# Side-chain swaps in a minibinder against an IrrE N-terminal-like domain

The binder covers a surface of strands, loops and neighboring helical residues, rich in tyrosines and other hydrophobic side chains. This surface belongs to the target, an IrrE N-terminal-like domain-containing protein from Bacillota.

Target sequence: MIWINDIVDGIIDMYNTNSPYELCRHLNIRIQKLEKNSYLLNGNDSIYYRNYYGHEVIFIRNDLYGYDEEFKLRHELGHAILHTSIPSSQYINYGKLERQANYFALALKGVRFDLIKNEIEGMTLEQIASYIEVPYEPLSQLTSL

Starting binder, 74 residues: MYKGMTISDLVVLAVQYGGNPAYPEEAEAAIAEAKRRADEVVPDDPEGAEELKRHIDEQVERLKRDLDEFFGLN

All structures and binding effects here are predictions from computer-built interfaces, not measurements. Each mutant is made from and compared with the current lead, initially the starting binder.

## 1. Glycine in place of Ala29

Ala29, in the binder's second helix, only grazes target Gln90. With glycine, predicted binding is essentially unchanged, and the swap is not kept. Gly29 makes no lasting target contact, suggesting that the lost methyl group contributes little.

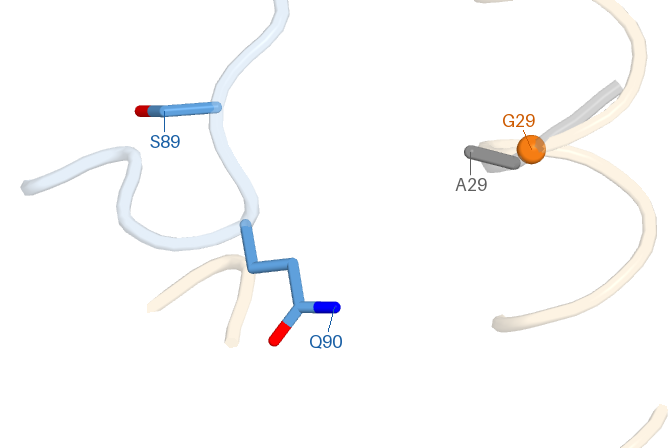
Glycine (new, orange) in place of Ala29 (old, gray), near target Ser89 and Gln90 (blue). Only one of the repeated predictions is pictured each time, with dashes for its possible hydrogen bonds; a bond that most other predictions lack is treated as absent in the text.

## 2. Methionine in place of Arg62, serine in place of Phe71

In the binder's third helix, Arg62 rests on target Tyr39, and Phe71 on target Tyr52, His55 and Val57. The pair of swaps is predicted to destabilize the complex greatly. No reliable binding arrangement emerges. Losing the aromatic ring is a plausible cause, but this mutant cannot separate the swaps.

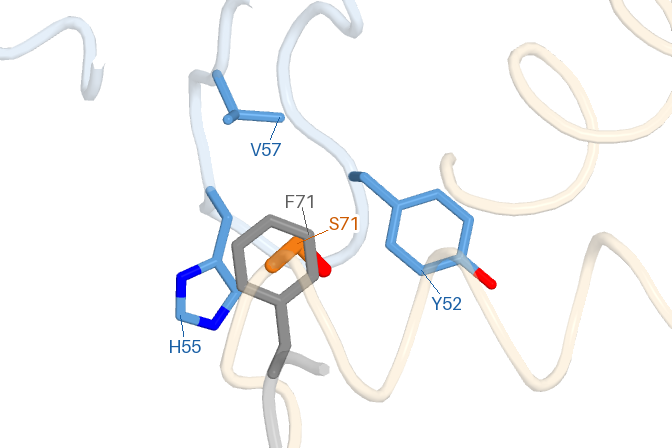
Serine in place of Phe71, overlaid on the earlier pose, with target Tyr52, His55 and Val57.

## 3. Glycine in place of Tyr2

Tyr2, in the binder's N-terminal loop, lies against target Gln90 and Ile92. Predicted binding stays about the same, and the lead stands. Gly2 only brushes target Arg99, while binder Met5 and Leu10 gain contact with target Tyr91, perhaps offsetting the missing ring.

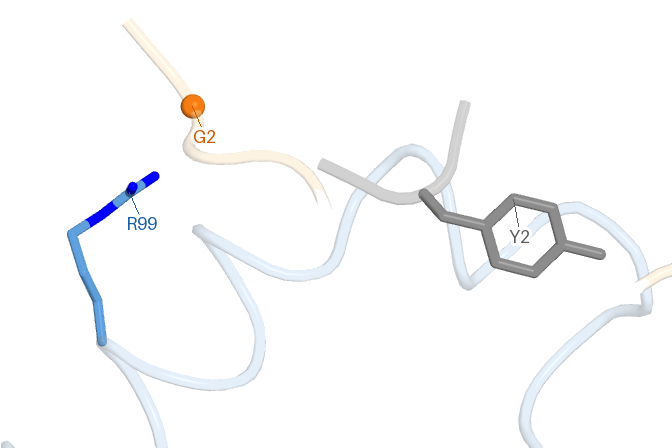
Glycine in place of Tyr2, with the old binder overlaid on the new pose, near target Arg99.

## 4. Glutamate in place of both Gln16 and Leu73

Gln16, in the binder's first helix, hydrogen-bonds to the backbone of target Tyr48 and touches target Tyr49. Leu73, in the binder's tail, covers target Tyr52 and Tyr53. Predicted binding is reduced. Glu16 forms new hydrogen bonds with target Arg50, Ser88 and Ser89, but Glu73 loses steady contact. Lost hydrophobic packing or the cost of burying a charge may outweigh those bonds.

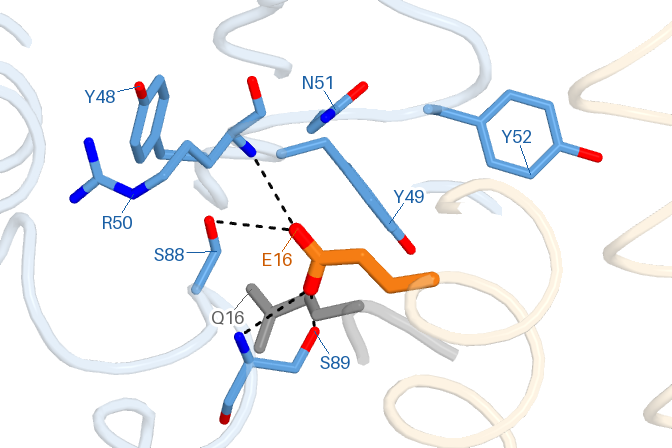
Glutamate in place of Gln16, with target Tyr48 through Tyr52, Ser88 and Ser89.

## 5. Isoleucine in place of Val12

Val12, in the binder's first helix, sits against target Asn42 and Ile47. The swap has little effect on predicted binding and is not retained. Isoleucine meets the same residues, so its extra carbon appears to fit without adding much.

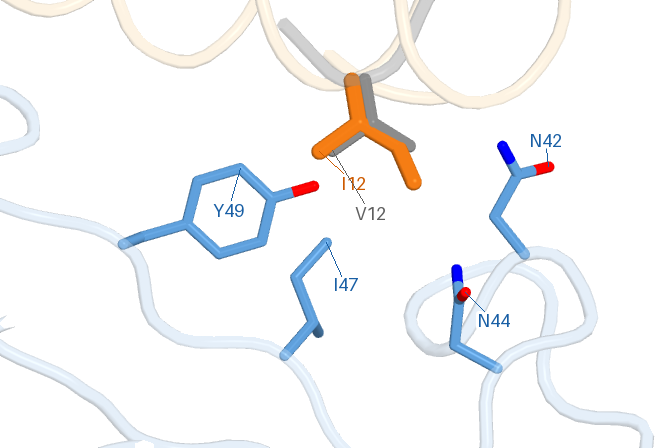
Isoleucine in place of Val12, with target Asn42, Asn44, Ile47 and Tyr49.

## 6. Glutamine in place of Phe71

This swap removes the binder's ring from target Tyr52, His55 and Val57. Predicted binding is sharply reduced, and the binder cannot be placed with confidence. A change at position 71 alone is therefore enough, probably because a flexible polar amide cannot replace a broad nonpolar face.

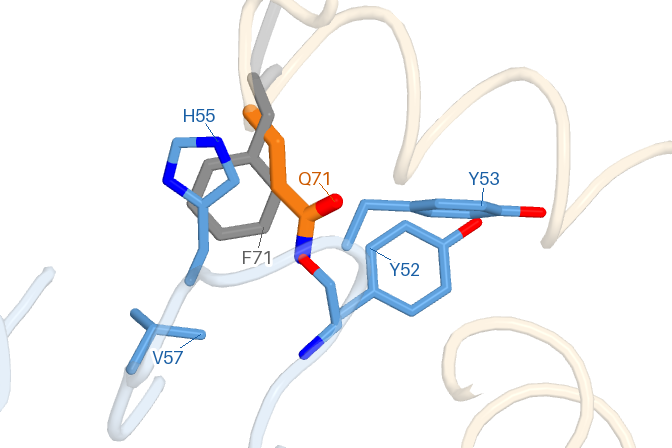
Glutamine in place of Phe71, overlaid on the earlier pose, with target Tyr52, Tyr53, His55 and Val57.

## 7. Asparagine in place of Tyr2, phenylalanine in place of Leu63

Binder Tyr2 touches target Gln90 and Ile92, and third-helix Leu63 touches target Leu40. Predicted binding is roughly level, so neither swap is kept. Asn2 has no stable contact, while Phe63 reaches target Tyr49 as well as Leu40. The binder shifts, and its Val12 leaves target Ile47, so gains and losses may cancel.

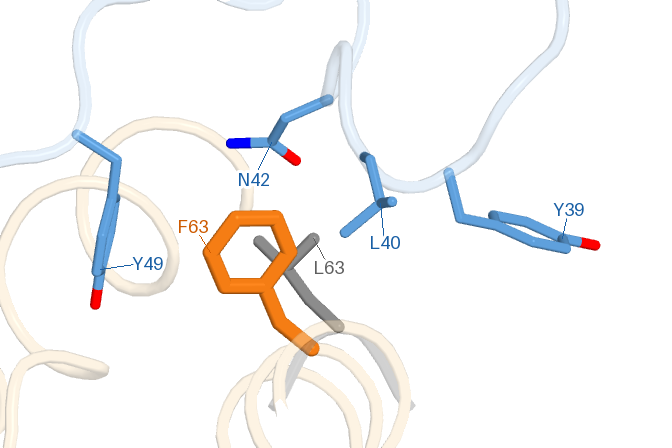
Phenylalanine in place of Leu63, with target Tyr39, Leu40, Asn42 and Tyr49.

## 8. Alanine in place of Ser8

Ser8, in the binder's first helix, hydrogen-bonds to target Asn42. The complex is predicted to be about as stable as before, and serine stays. Alanine merely skims that asparagine. The lost bond seems to be worth little, perhaps because water can replace it.

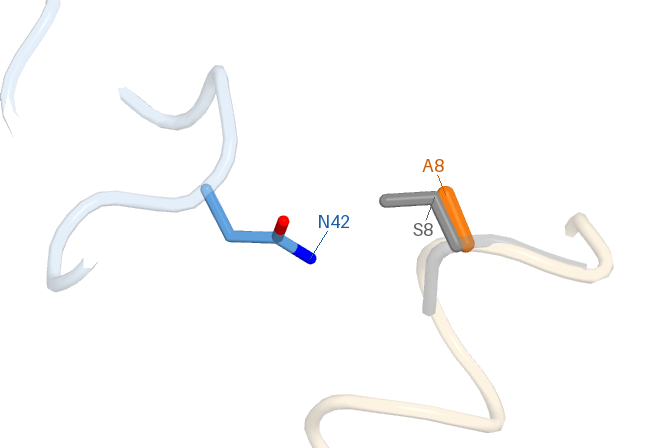
Alanine in place of Ser8, beside target Asn42.

## 9. Glutamate in place of Phe71

Here a carboxylate replaces the binder's ring on target Tyr52, His55 and Val57. The swap is predicted to destabilize the complex severely, leaving no dependable pose. A charged group presumably suits this largely nonpolar patch no better than glutamine does.

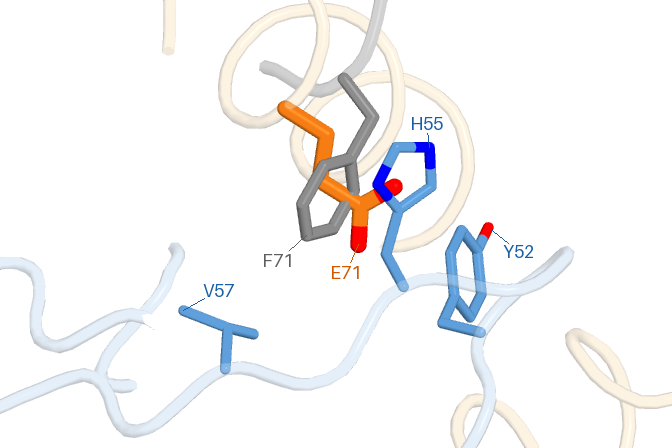
Glutamate in place of Phe71, overlaid on the earlier pose, with target Tyr52, His55 and Val57.

## 10. Serine in place of Ala22, alanine in place of Asp66

Ala22, in a binder loop, has no consistent target contact, while third-helix Asp66 lies against target Leu40. Predicted binding is improved, and this mutant becomes the current lead. Ser22 still makes no steady contact, and Ala66 keeps the leucine contact. Elsewhere, binder Val12 gains target Tyr49. Alanine favors helices and plausibly suits a leucine neighbor better than a charge does, although neither swap is tested alone.

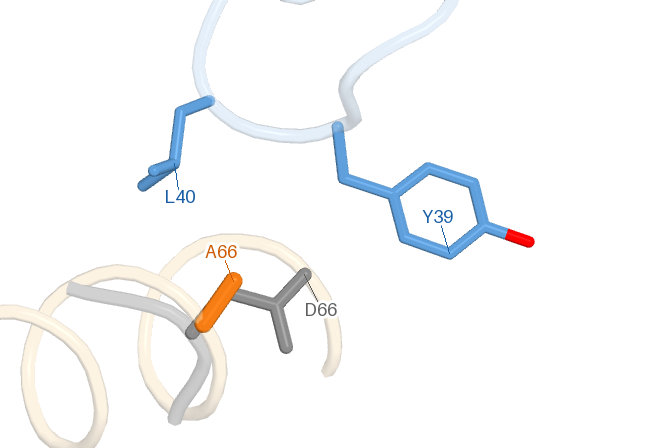
Alanine in place of Asp66, with target Tyr39 and Leu40.

## 11. Threonine in place of Pro21, asparagine in place of Phe71

Pro21, in a binder loop, touches target Asn51, and binder Phe71 covers the patch around target Val57. Predicted binding is greatly reduced, with no trustworthy placement of the binder. This matches the other polar swaps at position 71, though losing the rigid proline may contribute.

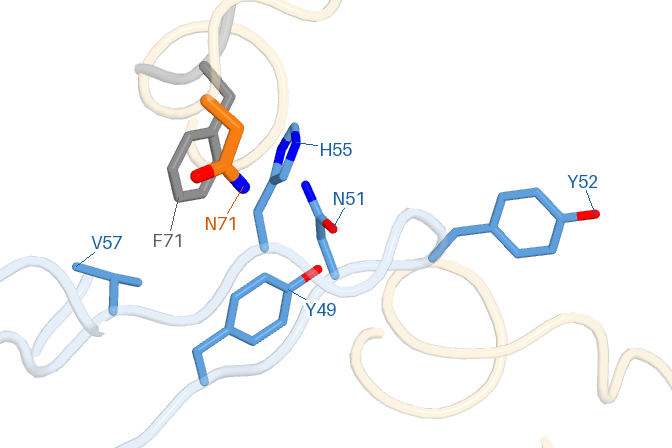
Asparagine in place of Phe71, with target Tyr49, Asn51, Tyr52, His55 and Val57.

## 12. Lysine in place of Arg62

Binder Arg62 leans on target Tyr39. With lysine, predicted binding is reduced. Lys62 still reaches the tyrosine, although binder Val12 loses target Tyr49. Since the charge is preserved, arginine's flat guanidinium group may be the better partner for the ring.

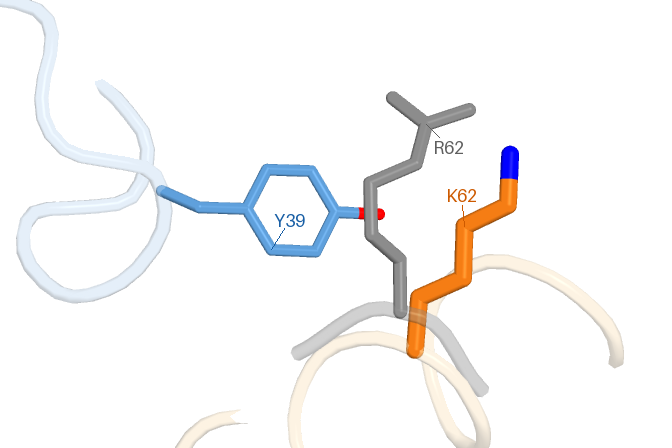
Lysine in place of Arg62, beside target Tyr39.

## 13. Tryptophan in place of Gly4

Gly4, in the binder's N-terminal loop, makes only glancing contact with target Tyr94. The swap is predicted to destabilize the complex strongly. Trp4 lies against that tyrosine and hydrogen-bonds to target Asn93, but binder Lys3 loses its backbone bond to target Tyr94. Mutants 3 and 7 lose that bond without penalty, so a need for glycine's small size or flexibility is the likelier explanation.

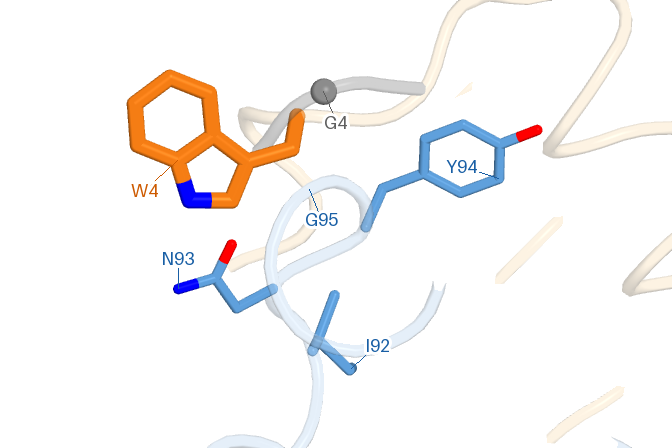
Tryptophan in place of Gly4, with target Ile92, Asn93, Tyr94 and Gly95.

## 14. Tryptophan in place of Met1, tyrosine in place of Val12

In the current lead, Met1 lightly touches target Ser89 through Ile92, and Val12 contacts target Asn42, Ile47 and Tyr49. Together the swaps reduce predicted binding. Trp1 settles on target Gln90 and Tyr91, while Tyr12 trades target Asn42 for a bond to the backbone of target Tyr48. Binder Ser8 and Tyr17 each lose a hydrogen bond, so the added bulk may disturb the surrounding fit.

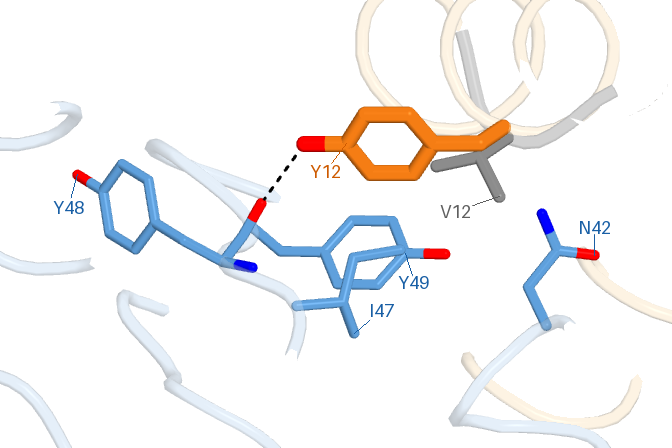
Tyrosine in place of Val12, with target Asn42, Ile47, Tyr48 and Tyr49.

## 15. Isoleucine in place of Glu26, asparagine in place of Leu67

Glu26, in the binder's second helix, has no regular target contact. Third-helix Leu67 nestles among target Leu40, Tyr49, Tyr52 and Phe59. Predicted binding is drastically reduced, and no convincing pose remains. A polar amide in this hydrophobic cluster is the probable cause, though the swaps are not separated.

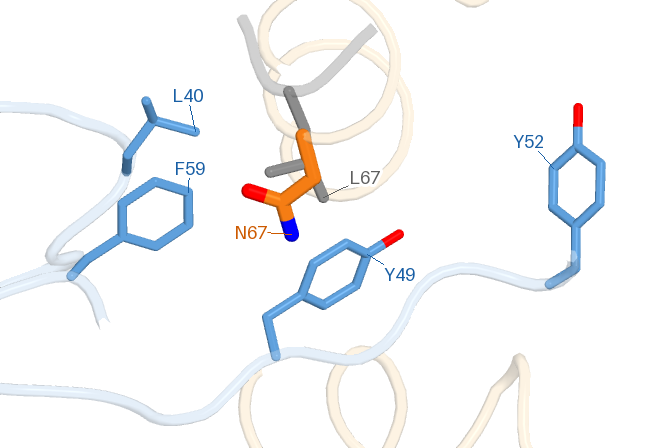
Asparagine in place of Leu67, with target Leu40, Tyr49, Tyr52 and Phe59.

## 16. Isoleucine in place of Leu73

Binder Leu73 rests across target Tyr52 and Tyr53. Predicted binding hardly moves, and leucine stays. Isoleucine touches both rings too, suggesting that this site accepts either branching pattern.

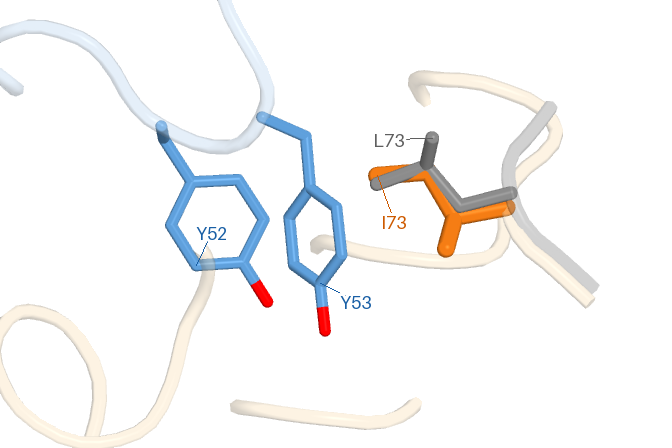
Isoleucine in place of Leu73, with target Tyr52 and Tyr53.

## 17. Aspartate in place of Asn20

Asn20, in the loop after the binder's first helix, lies against target Tyr53 and shares a backbone hydrogen bond with it. The swap is predicted to stabilize the complex and is carried forward. Asp20 instead touches and hydrogen-bonds to target Asn51. Binder Gln16 regains its bond to the backbone of target Tyr48, while binder Ser8 loses its bonds to target Asn42. The gain may arise because a carboxylate is a strong acceptor for the target's amide.

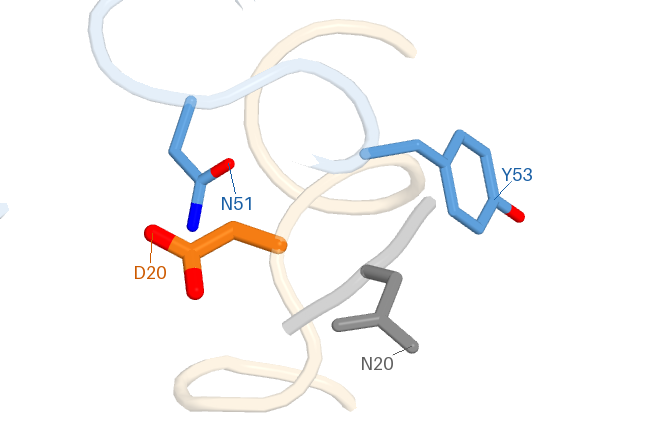
Aspartate in place of Asn20, with target Asn51 and Tyr53.

## The resulting design

Mutant 17 is the best overall, with aspartate in place of Asn20, serine in place of Ala22 and alanine in place of Asp66. Its predicted binding is greatly improved over the start, and its interface is modelled with confidence.

Final sequence: MYKGMTISDLVVLAVQYGGDPSYPEEAEAAIAEAKRRADEVVPDDPEGAEELKRHIDEQVERLKRALDEFFGLN

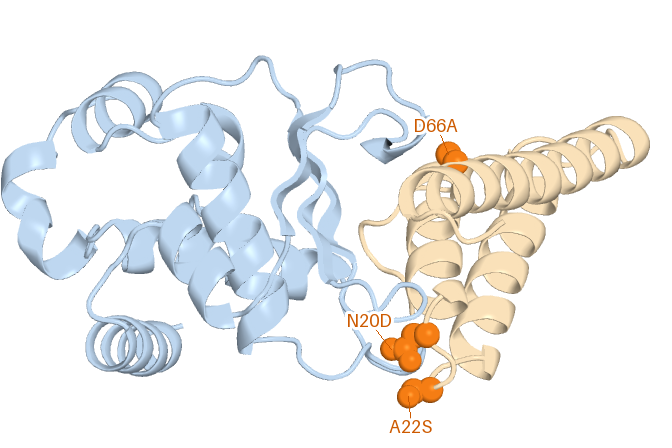
The final complex, with the target pale blue, the binder pale orange and side chains that differ from the start as orange spheres.

## What this target wants from a binder

The predictions favor a hydrophobic face on the binder's third helix. Leu67 fills the cluster of target Leu40, Tyr49, Tyr52 and Phe59, while Phe71 covers target Tyr52, His55, Val57 and Phe59. Binder Leu63 and the untested Phe70 extend this face, and arginine is preferred to lysine at binder position 62, against target Tyr39.

Around this core, the predictions favor binder Asp20 beside target Asn51, Ala66 beside target Leu40 (tested only with Ser22), glycine at position 4, and branched aliphatic side chains at positions 12 and 73. Binder positions 2, 8 and 29 tolerate smaller residues.

The predictions argue against polar or charged residues at binder position 71 and, on evidence from paired swaps, at 67 and possibly 73. They also disfavor large rings at position 4 and perhaps at 1 or 12, even where those rings make new contacts.